The surface this binder covers on ribosomal silencing factor RsfS, from Lachnospiraceae, is a stretch of beta sheet bordered by loops and a helical segment, with a mix of aromatic, aliphatic and charged side chains. Every structure and every effect on binding here comes from a structure prediction model's assessment, with nothing measured.

The target sequence: MANTLDIAKFIKKTLEEKKGENIDIIDISNVSIIADYFVVASASNLTQLEAMKKDLEEKLYREYQMDPKDVEGRRSSTWVLLDYGDIVIHLFTREARDFYNLERIWKDGKMIEA

The starting design, a 92-residue helical minibinder: MSKKEKMLESILKKAKNLVEMAPKLVKEVIELLKEYEEYSKELKEAKEEGDEEKEEAVEWDRAFAGTMIKLKIRRYLKKVKQLIVDIRAYLQ

Here is the predicted structure of the unmutated complex.
């Protein structure tokens, strides 16, 4: 049985295979009740971001029978949030990641070097 | 320790943890609600001024605050629901 960190690492590998950039796993389990992990990744453009999102949804369903509990994002689709309960995934276009106040995502979390 | 005693000990630990988390959760949700309201005002002002860069940044901050409220509440409720399941099993 896969634990939550193993699933987060699977997500990171999936995003790497889709050429996602700056993929971070952040352990927030000790400082927040939101989730155990945030996974944050950048895409070079909207087309790649959508491909990454679709591939994640397909592989998480295939490998772990997981569906997202909620999917959120801005109208422009430059930021997408996939809520899988204990893991929350943030996908940004590169431009959006540079523009937005992302320190809120990292606040009090611990980076996982997997 | 018997199986029933171990179940009770686990239930009591989970209940204590939920009690300890509640004040922090409430404070965080209240702060986020205040931030959300302040961002709503800033968003209105940015639209009236035609400041598109500020409008976009404030929209993101507002959406993030709202999303964090929903996630915090959902996760706490999940823990409450699990405790209820455990208690029902103990009482059988």
């Amino acid at each position: 049985m896969a634990n939550t960190l193993d699933i987060a690492k699977f997500i990171k590998k999936t995003l790497e295979e889709k050429k996602g950039e700056n993929i971070d796993i952040i352990d927030i389990s000790n400082v927040s009740i939101i989730a155990d992990y945030f996974v944050v990744a950048s895409a070079s453009n909207l087309t790649q971001l959508e491909a990454m999102k679709k591939d994640l949804e397909e592989k998480l369903y295939r490998e772990y029978q997981m569906d997202p509990k909620d999917v959120e994002g801005r109208r422009s689709s430059t930021w997408v949030l996939l809520d899988y309960g204990d893991i929350v995934i943030h996908l940004f276009t590169r431009e959006a990641r540079d523009f937005y106040n992302l320190e809120r995502i990292w606040k009090d979390g611990k980076m996982i070097e997997a | 320790m018997s199986k029933k005693e171990k179940m009770l000990e686990s239930i009591l630990k989970k209940a204590k943890n939920l009690v300890e988390m509640a004040p922090k959760l409430v404070k965080e949700v209240i702060e986020l609600l205040k931030e959300y309201e302040e961002y709503s005002k800033e968003l209105k002002e940015a639209k009236e001024e035609g400041d598109e860069e500020k409008e976009e940044a404030v929209e993101w901050d507002r959406a993030f605050a709202g999303t964090m409220i929903k996630l915090k509440i959902r996760r706490y409720l999940k823990k409450v629901k699990q405790l209820i399941v455990d208690i029902r099993a103990y009482l059988q």

Changes always refer to the binder. Each variant is built on and compared with the template, the best design so far. The first template is the starting design, which the model cannot place on the target with confidence.

## Variant 1: four changes in helix 2

The model suggests that E56R, F64I, R75G and Y76H together leave affinity lower than before. Neither design has a reliable pose, so the comparison is shaky and no contacts explain it. The template stays.

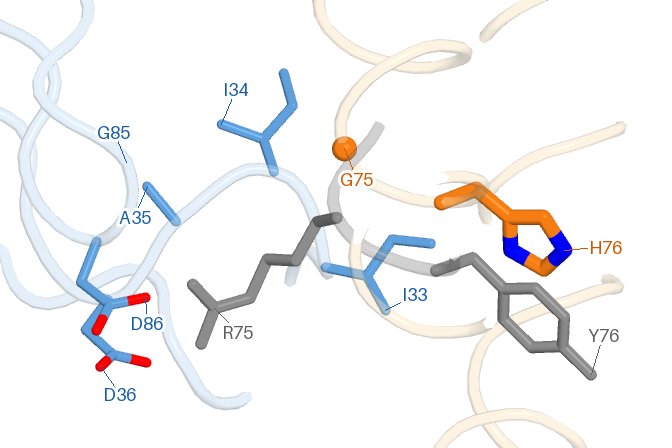
R75G and Y76H near target Ile33, Asp36 and Asp86, with old side chains gray, new ones orange and target residues blue. Dashes in these pictures mark polar contacts in a single prediction; some don't hold up in repeat predictions, and the text doesn't count them.

## Variant 2: positions 24, 57, 60 and 78

Our model estimates that K24R, A57K, W60F and K78R boost binding greatly. A confident pose now appears. On helix 2, binder Phe60 nestles among target Trp79, Phe92, Tyr100 and Leu102, while Lys57 lies against target Phe99. Binder Arg78 rests on target Lys69 and forms a salt bridge with Asp83. On helix 1, Arg24 meets target Ile33.

Phenylalanine may fit that hydrophobic cluster better than the bulkier tryptophan, but no single change can take the credit. All four are carried into the new template.

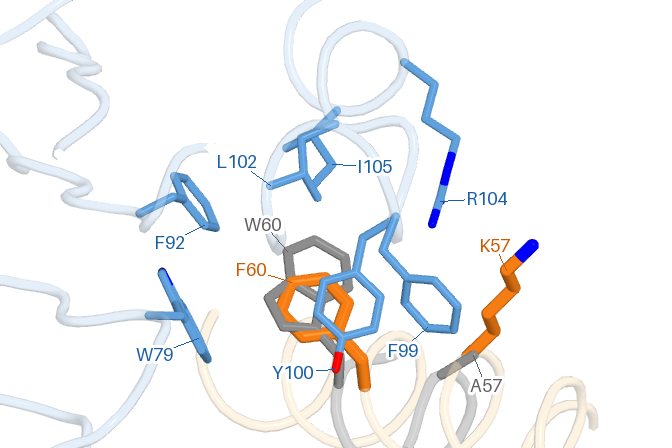
W60F and A57K with target Trp79, Phe92, Phe99, Tyr100 and Leu102.

## Variant 3: positions 53, 57, 61 and 72

For the E53F, K57M, D61Y and K72F variant, predicted affinity falls. Binder positions 53 and 57 still touch target Phe99. Tyr61 gives up the aspartate's salt bridge to target Arg104 and leans on Tyr100, while Phe72 touches target Ile33 and Ile34 but loses the lysine's hydrogen bond to Ser32. Binder Glu56 also slips off target Phe99 and Tyr100. The extra hydrophobic surface apparently fails to repay the lost interactions.

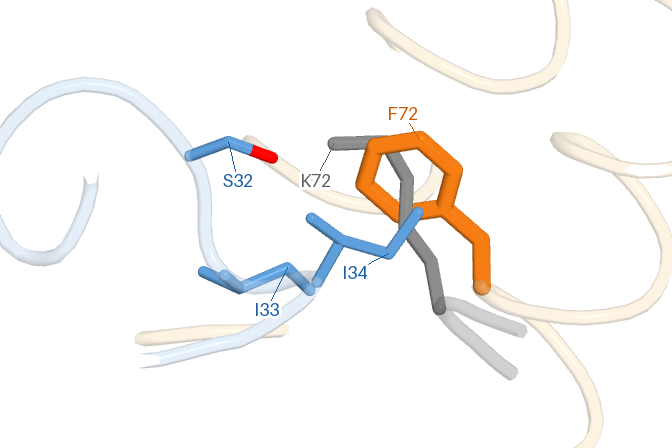
K72F beside target Ser32, Ile33 and Ile34.

## Variant 4: positions 64 and 75

With F64V and R75L, the complex is predicted to form far less readily. No dependable pose remains. In the template, binder Phe64 contacts target Trp79, His90 and Ile105, and valine is probably too short for that job. Binder Arg75 bridges to target Asp36 and Asp86 and hydrogen bonds to the Ile33 backbone, none of which a leucine side chain can do. Either loss could be responsible.

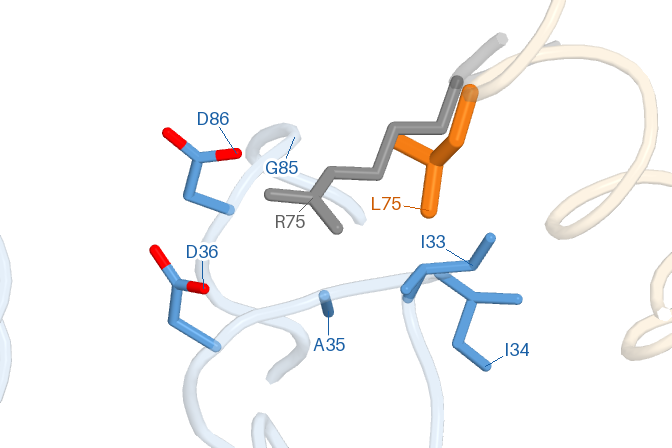
R75L among target Ile33, Ile34, Ala35, Asp36 and Asp86.

## Variant 5: positions 67, 70, 72 and 74

Here's my read on T67D, K70L, K72Y and R74N: probably a large loss in affinity, going by the prediction. The model can no longer place the binder. Binder Lys70 and Arg74 both pair with target Glu72 in the template, and Arg74 also with Asp70. Removing those positive charges while putting an aspartate at 67, next to the same glutamate, plausibly turns attraction into repulsion. Binder Lys72, a partner of target Ser32, is replaced too.

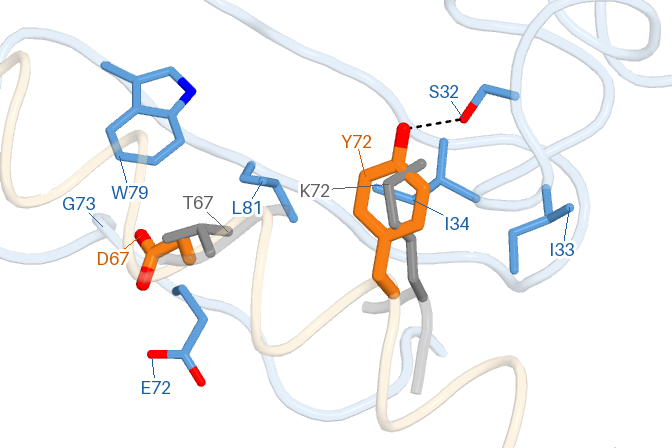
T67D and K72Y with target Ser32, Ile33, Ile34, Glu72 and Trp79.

## Variant 6: positions 24, 57, 61 and 78

The model suggests that R24E, K57V, D61K and R78K leave affinity much lower than before. The pose becomes uncertain. D61K is a natural suspect, since it puts a positive charge where aspartate pairs with target Arg104. But the other changes disturb the residues facing target Ile33, Phe99 and Asp83, so the blame cannot be assigned.

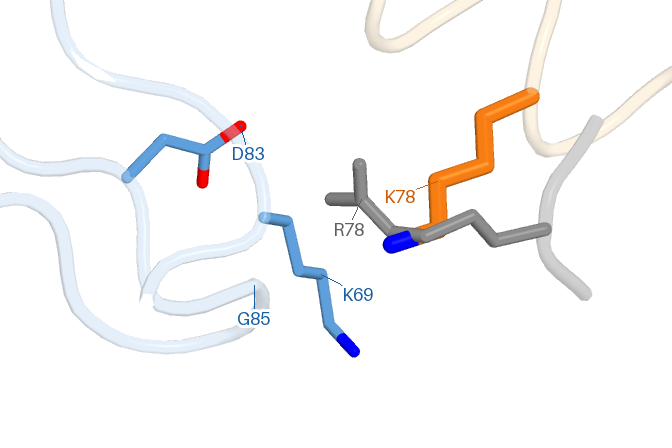
R78K near target Lys69, Asp83 and Gly85.

## Variant 7: positions 24, 57, 60 and 61

Our model estimates that R24E, K57E, F60Y and D61K sharply diminish binding. Again there is no trustworthy pose. R24E and D61K recur, now with a charge reversal beside target Phe99 and a hydroxyl on the binder's Phe60 ring. Burying that hydroxyl near target Trp79 and Leu102 could be costly, though the charge reversals might suffice.

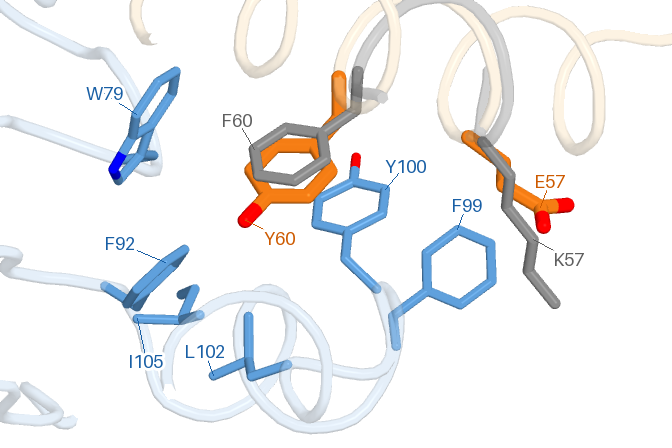
F60Y and K57E with target Trp79, Phe92, Phe99, Tyr100 and Leu102.

## Variant 8: positions 30 and 64

For the I30A and F64Y variant, predicted affinity rises. Binder Tyr64 keeps the phenylalanine's contacts with target Trp79 and Ile105, adds Leu102, and hydrogen bonds to His90 and Trp106. A hydroxyl can pay its way in a hydrophobic site when it finds polar partners, as this one does.

Binder position 30 has no lasting target contact before or after, so F64Y is the likelier cause, although it is not tested alone. The gain comes despite binder Phe60 losing touch with target Phe92. Both changes join the template.

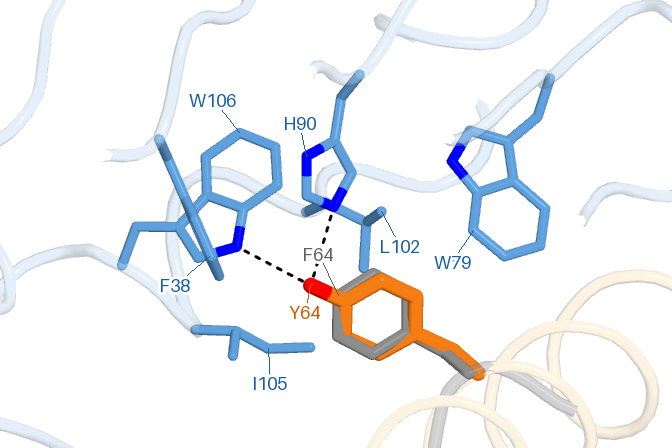
F64Y among target Trp79, His90, Leu102, Ile105 and Trp106.

## Variant 9: positions 63 and 67

With A63H and T67V, the complex is predicted to form more readily. Binder Ala63 only grazes target Arg74, whereas histidine reaches Trp79 and hydrogen bonds to the Gly73 backbone. Binder Val67 stays against target Glu72 but lacks the threonine's contact with Trp79. The salt bridges shift as well: binder Lys70 gains target Asp70, and binder Arg74 loses Glu72. Histidine filling unused space is a reasonable explanation, but the changes are not separated. Both are carried forward.

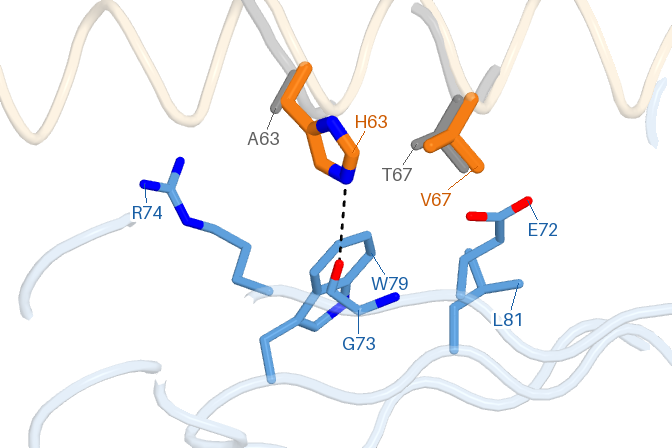
T67V and A63H by target Glu72, Gly73, Arg74 and Trp79.

## Variant 10: positions 61 and 64

My read on D61K and Y64K: probably a steep drop in predicted affinity. The model finds no convincing pose. One new lysine faces target Arg104, replacing a salt bridge with like charges. The other substitutes a flexible, charged chain for the ring that fits against target Trp79, Leu102 and Ile105. Both look unfavorable.

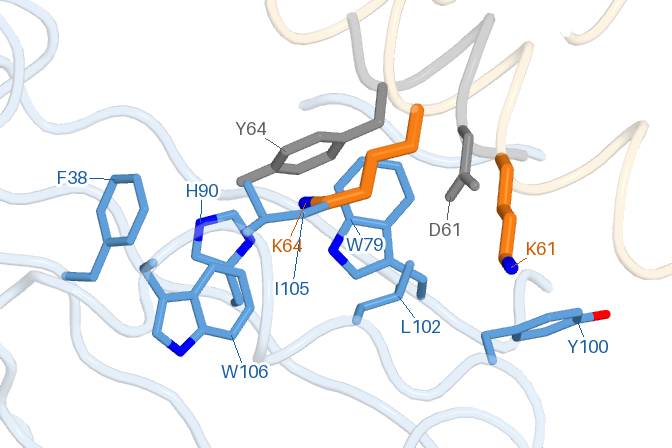
Y64K and D61K with target Trp79, His90, Leu102, Ile105 and Trp106.

## Variant 11: positions 57 and 75

The model suggests that K57S and R75E leave affinity far lower than before. This time the pose survives, and binder Ser57 still touches target Phe99. Binder Glu75, however, loses the arginine's salt bridges to target Asp36 and Asp86 and its bond to the Ile33 backbone, and sits with its negative charge near Asp86. Binder Met68 also parts from target Ile34. The charge reversal is the likelier cause.

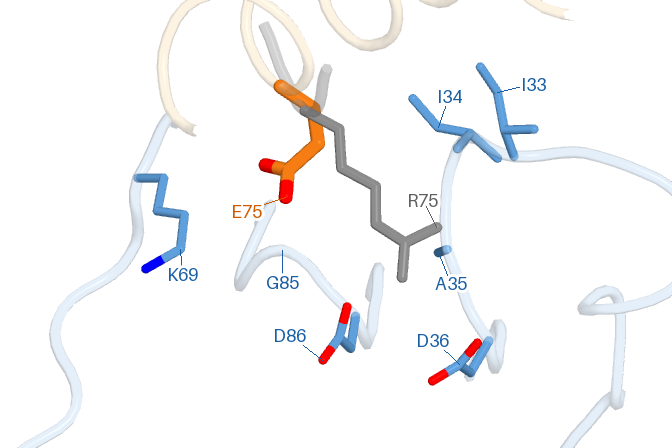
R75E near target Ile33, Ile34, Asp36 and Asp86.

## Variant 12: positions 28 and 72

Our model estimates that E28S and K72Y diminish binding. Binder Tyr72 preserves the lysine's hydrogen bond to target Ser32 and its contacts with Ile33 and Ile34. On helix 1, Glu28 hydrogen bonds to target Ser32 and the Ile33 backbone, and the shorter serine holds neither. That points toward E28S, though the link from binder His63 to target Gly73 also disappears.

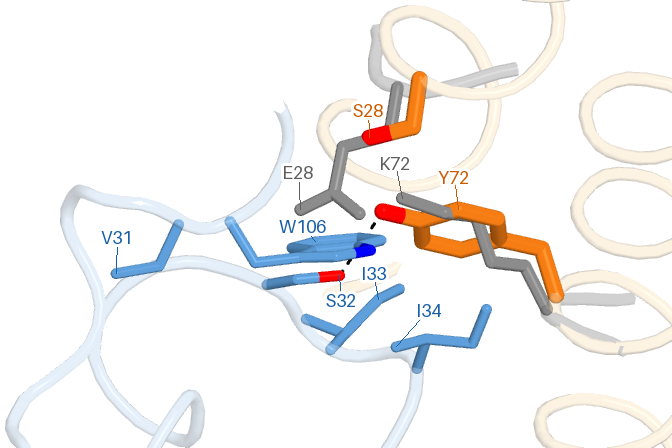
K72Y and E28S beside target Val31, Ser32, Ile33 and Ile34.

## Variant 13: positions 60 and 72

For the F60M and K72L variant, predicted affinity falls. Binder Met60 retains target Trp79 and Tyr100 but misses Arg74 and Leu102, suggesting that it fills the site less fully than a ring. Binder Leu72 stays against target Ile33 and Ile34 but cannot hydrogen bond to Ser32. Both changes remain hydrophobic enough to pack, yet each gives something up.

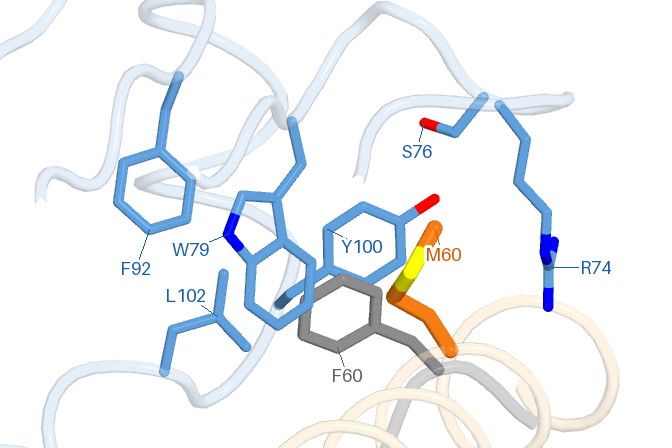
F60M among target Arg74, Trp79, Phe92, Tyr100 and Leu102.

## Variant 14: positions 56, 57, 63 and 78

With E56W, K57Y, H63M and R78Q, the complex is predicted to form much less readily. Binder Trp56 merely brushes target Phe99 and Tyr100, losing the glutamate's hydrogen bond to the latter, although Tyr57 contacts both rings. Binder Met63 keeps target Trp79 without the bond to Gly73, and Gln78 keeps Lys69 without the salt bridge to Asp83. The accumulated polar losses probably outweigh the added packing.

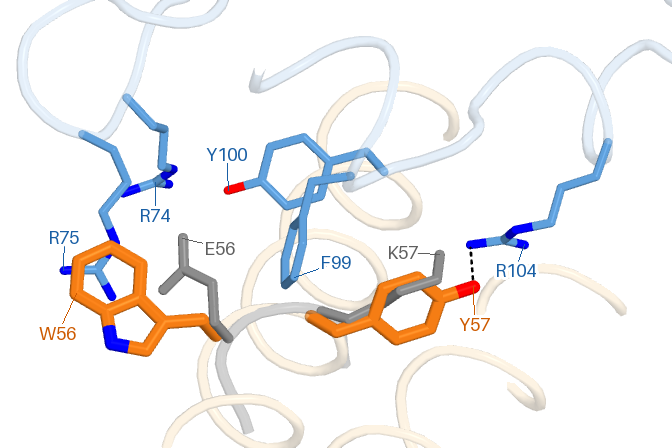
E56W and K57Y near target Phe99, Tyr100 and Arg104.

## Variant 15: positions 24, 28, 57 and 60

My read on R24Y, E28V, K57Y and F60R: probably a major loss in predicted affinity. The binder has no reliable placement. Valine cannot make the hydrogen bonds of binder Glu28, and arginine at 60 brings a positive charge into a hydrophobic cluster next to target Arg74. What the tyrosines do opposite target Ile33 and Phe99 is unclear.

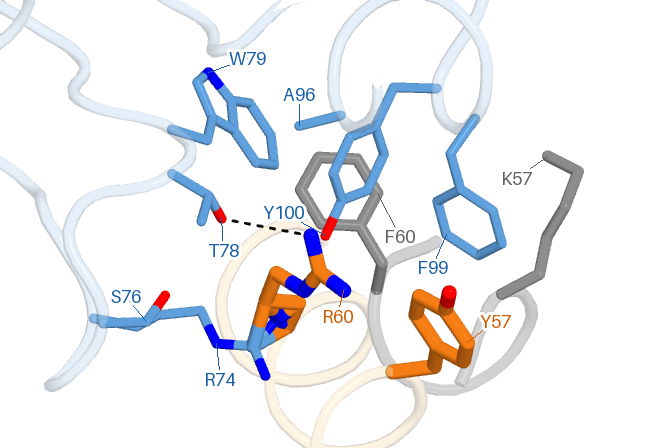
F60R and K57Y with target Arg74, Trp79, Phe99 and Tyr100.

## Variant 16: positions 59 and 64

The model suggests that E59K and Y64D leave affinity far lower than before. The pose is again unresolved. Binder Glu59 pairs with target Arg74, which should repel a lysine. Aspartate at 64 is short and charged, a poor substitute for a ring against target Trp79, Leu102 and Ile105.

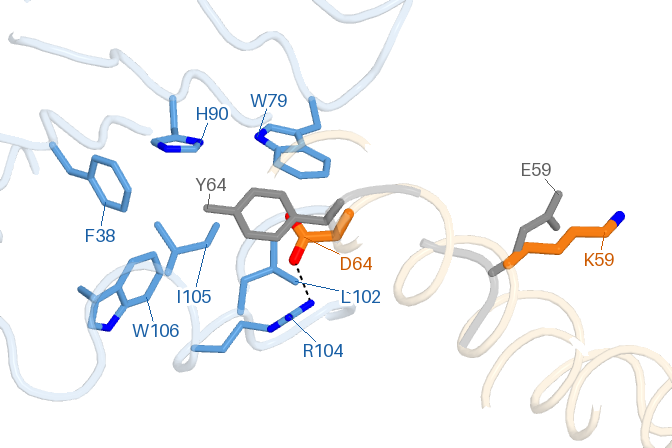
Y64D and E59K with target Trp79, His90, Leu102, Ile105 and Trp106.

## Variant 17: positions 39 and 75

Our model estimates that Y39W and R75E greatly diminish binding. Binder Tyr39 hardly reaches target Arg104, and tryptophan makes no consistent contact. Binder Glu75 again forfeits the arginine's salt bridges, this time resting on target Gly85 near the like-charged Asp83. A large predicted loss with two different companion changes makes a good case against R75E itself.

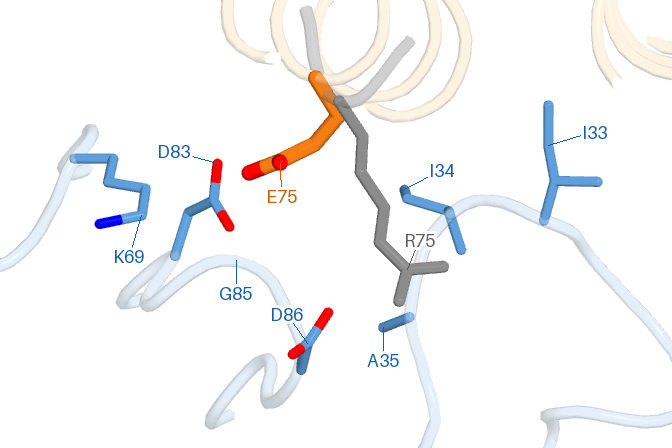
R75E near target Ile33, Asp83, Gly85 and Asp86.

## Variant 18: positions 24, 56, 57 and 60

For the R24K, E56D, K57A and F60Y variant, predicted affinity falls sharply. No confident placement remains, although the changes look mild. The first three shorten side chains that touch target Ile33, Phe99 and Tyr100. F60Y adds a hydroxyl that, unlike the one on binder Tyr64, may lack a partner. Without a pose, these remain guesses.

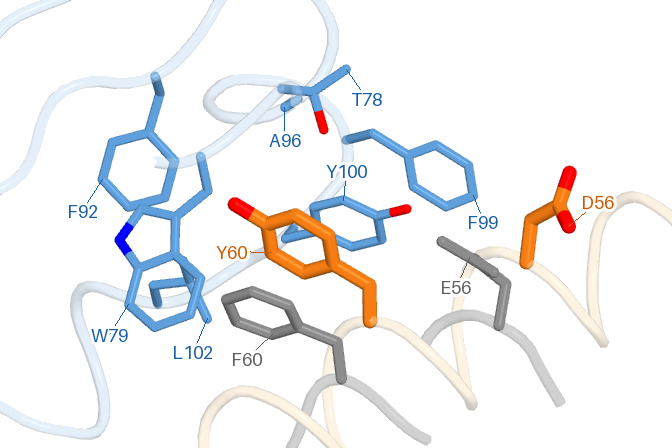
F60Y and E56D with target Trp79, Phe92, Phe99, Tyr100 and Leu102.

## The final design

The best design is variant 9, carrying K24R, I30A, A57K, W60F, A63H, F64Y, T67V and K78R. It has a confident modelled interface and is predicted to bind far better than the start.

Its sequence: MSKKEKMLESILKKAKNLVEMAPRLVKEVAELLKEYEEYSKELKEAKEEGDEEKEEKVEFDRHYAGVMIKLKIRRYLRKVKQLIVDIRAYLQ

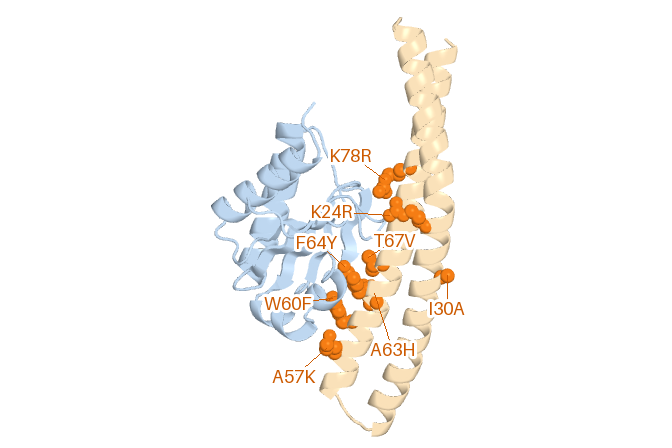
The final complex, with the target pale blue, the binder pale orange and side chains that differ from the start as orange spheres.

## What this target wants

The predictions favor an aromatic center on binder helix 2: phenylalanine at 60 against target Trp79, Tyr100 and Leu102, and tyrosine at 64, where the hydroxyl can reach target His90 and Trp106. Histidine at 63 adds a backbone hydrogen bond alongside.

Around that center they favor complementary charges. Binder Arg75 has the strongest case, engaging target Asp36 and Asp86. Binder Lys70, Arg74 and Arg78 serve target Asp70, Glu72 and Asp83, while binder Glu59 and Asp61 answer target Arg74 and Arg104.

At the edges, the target's Ser32 to Ile34 loop appears to suit side chains that both pack and hydrogen bond, such as binder Glu28 and Lys72, with Arg24 covering Ile33. Binder Glu56 and Lys57 cover target Phe99.

The predictions disfavor reversing the paired charges, putting small or charged residues at 60 or 64, and trading hydrogen bonds or salt bridges for hydrophobic bulk. Since every variant combines changes, these preferences for individual positions remain inferences.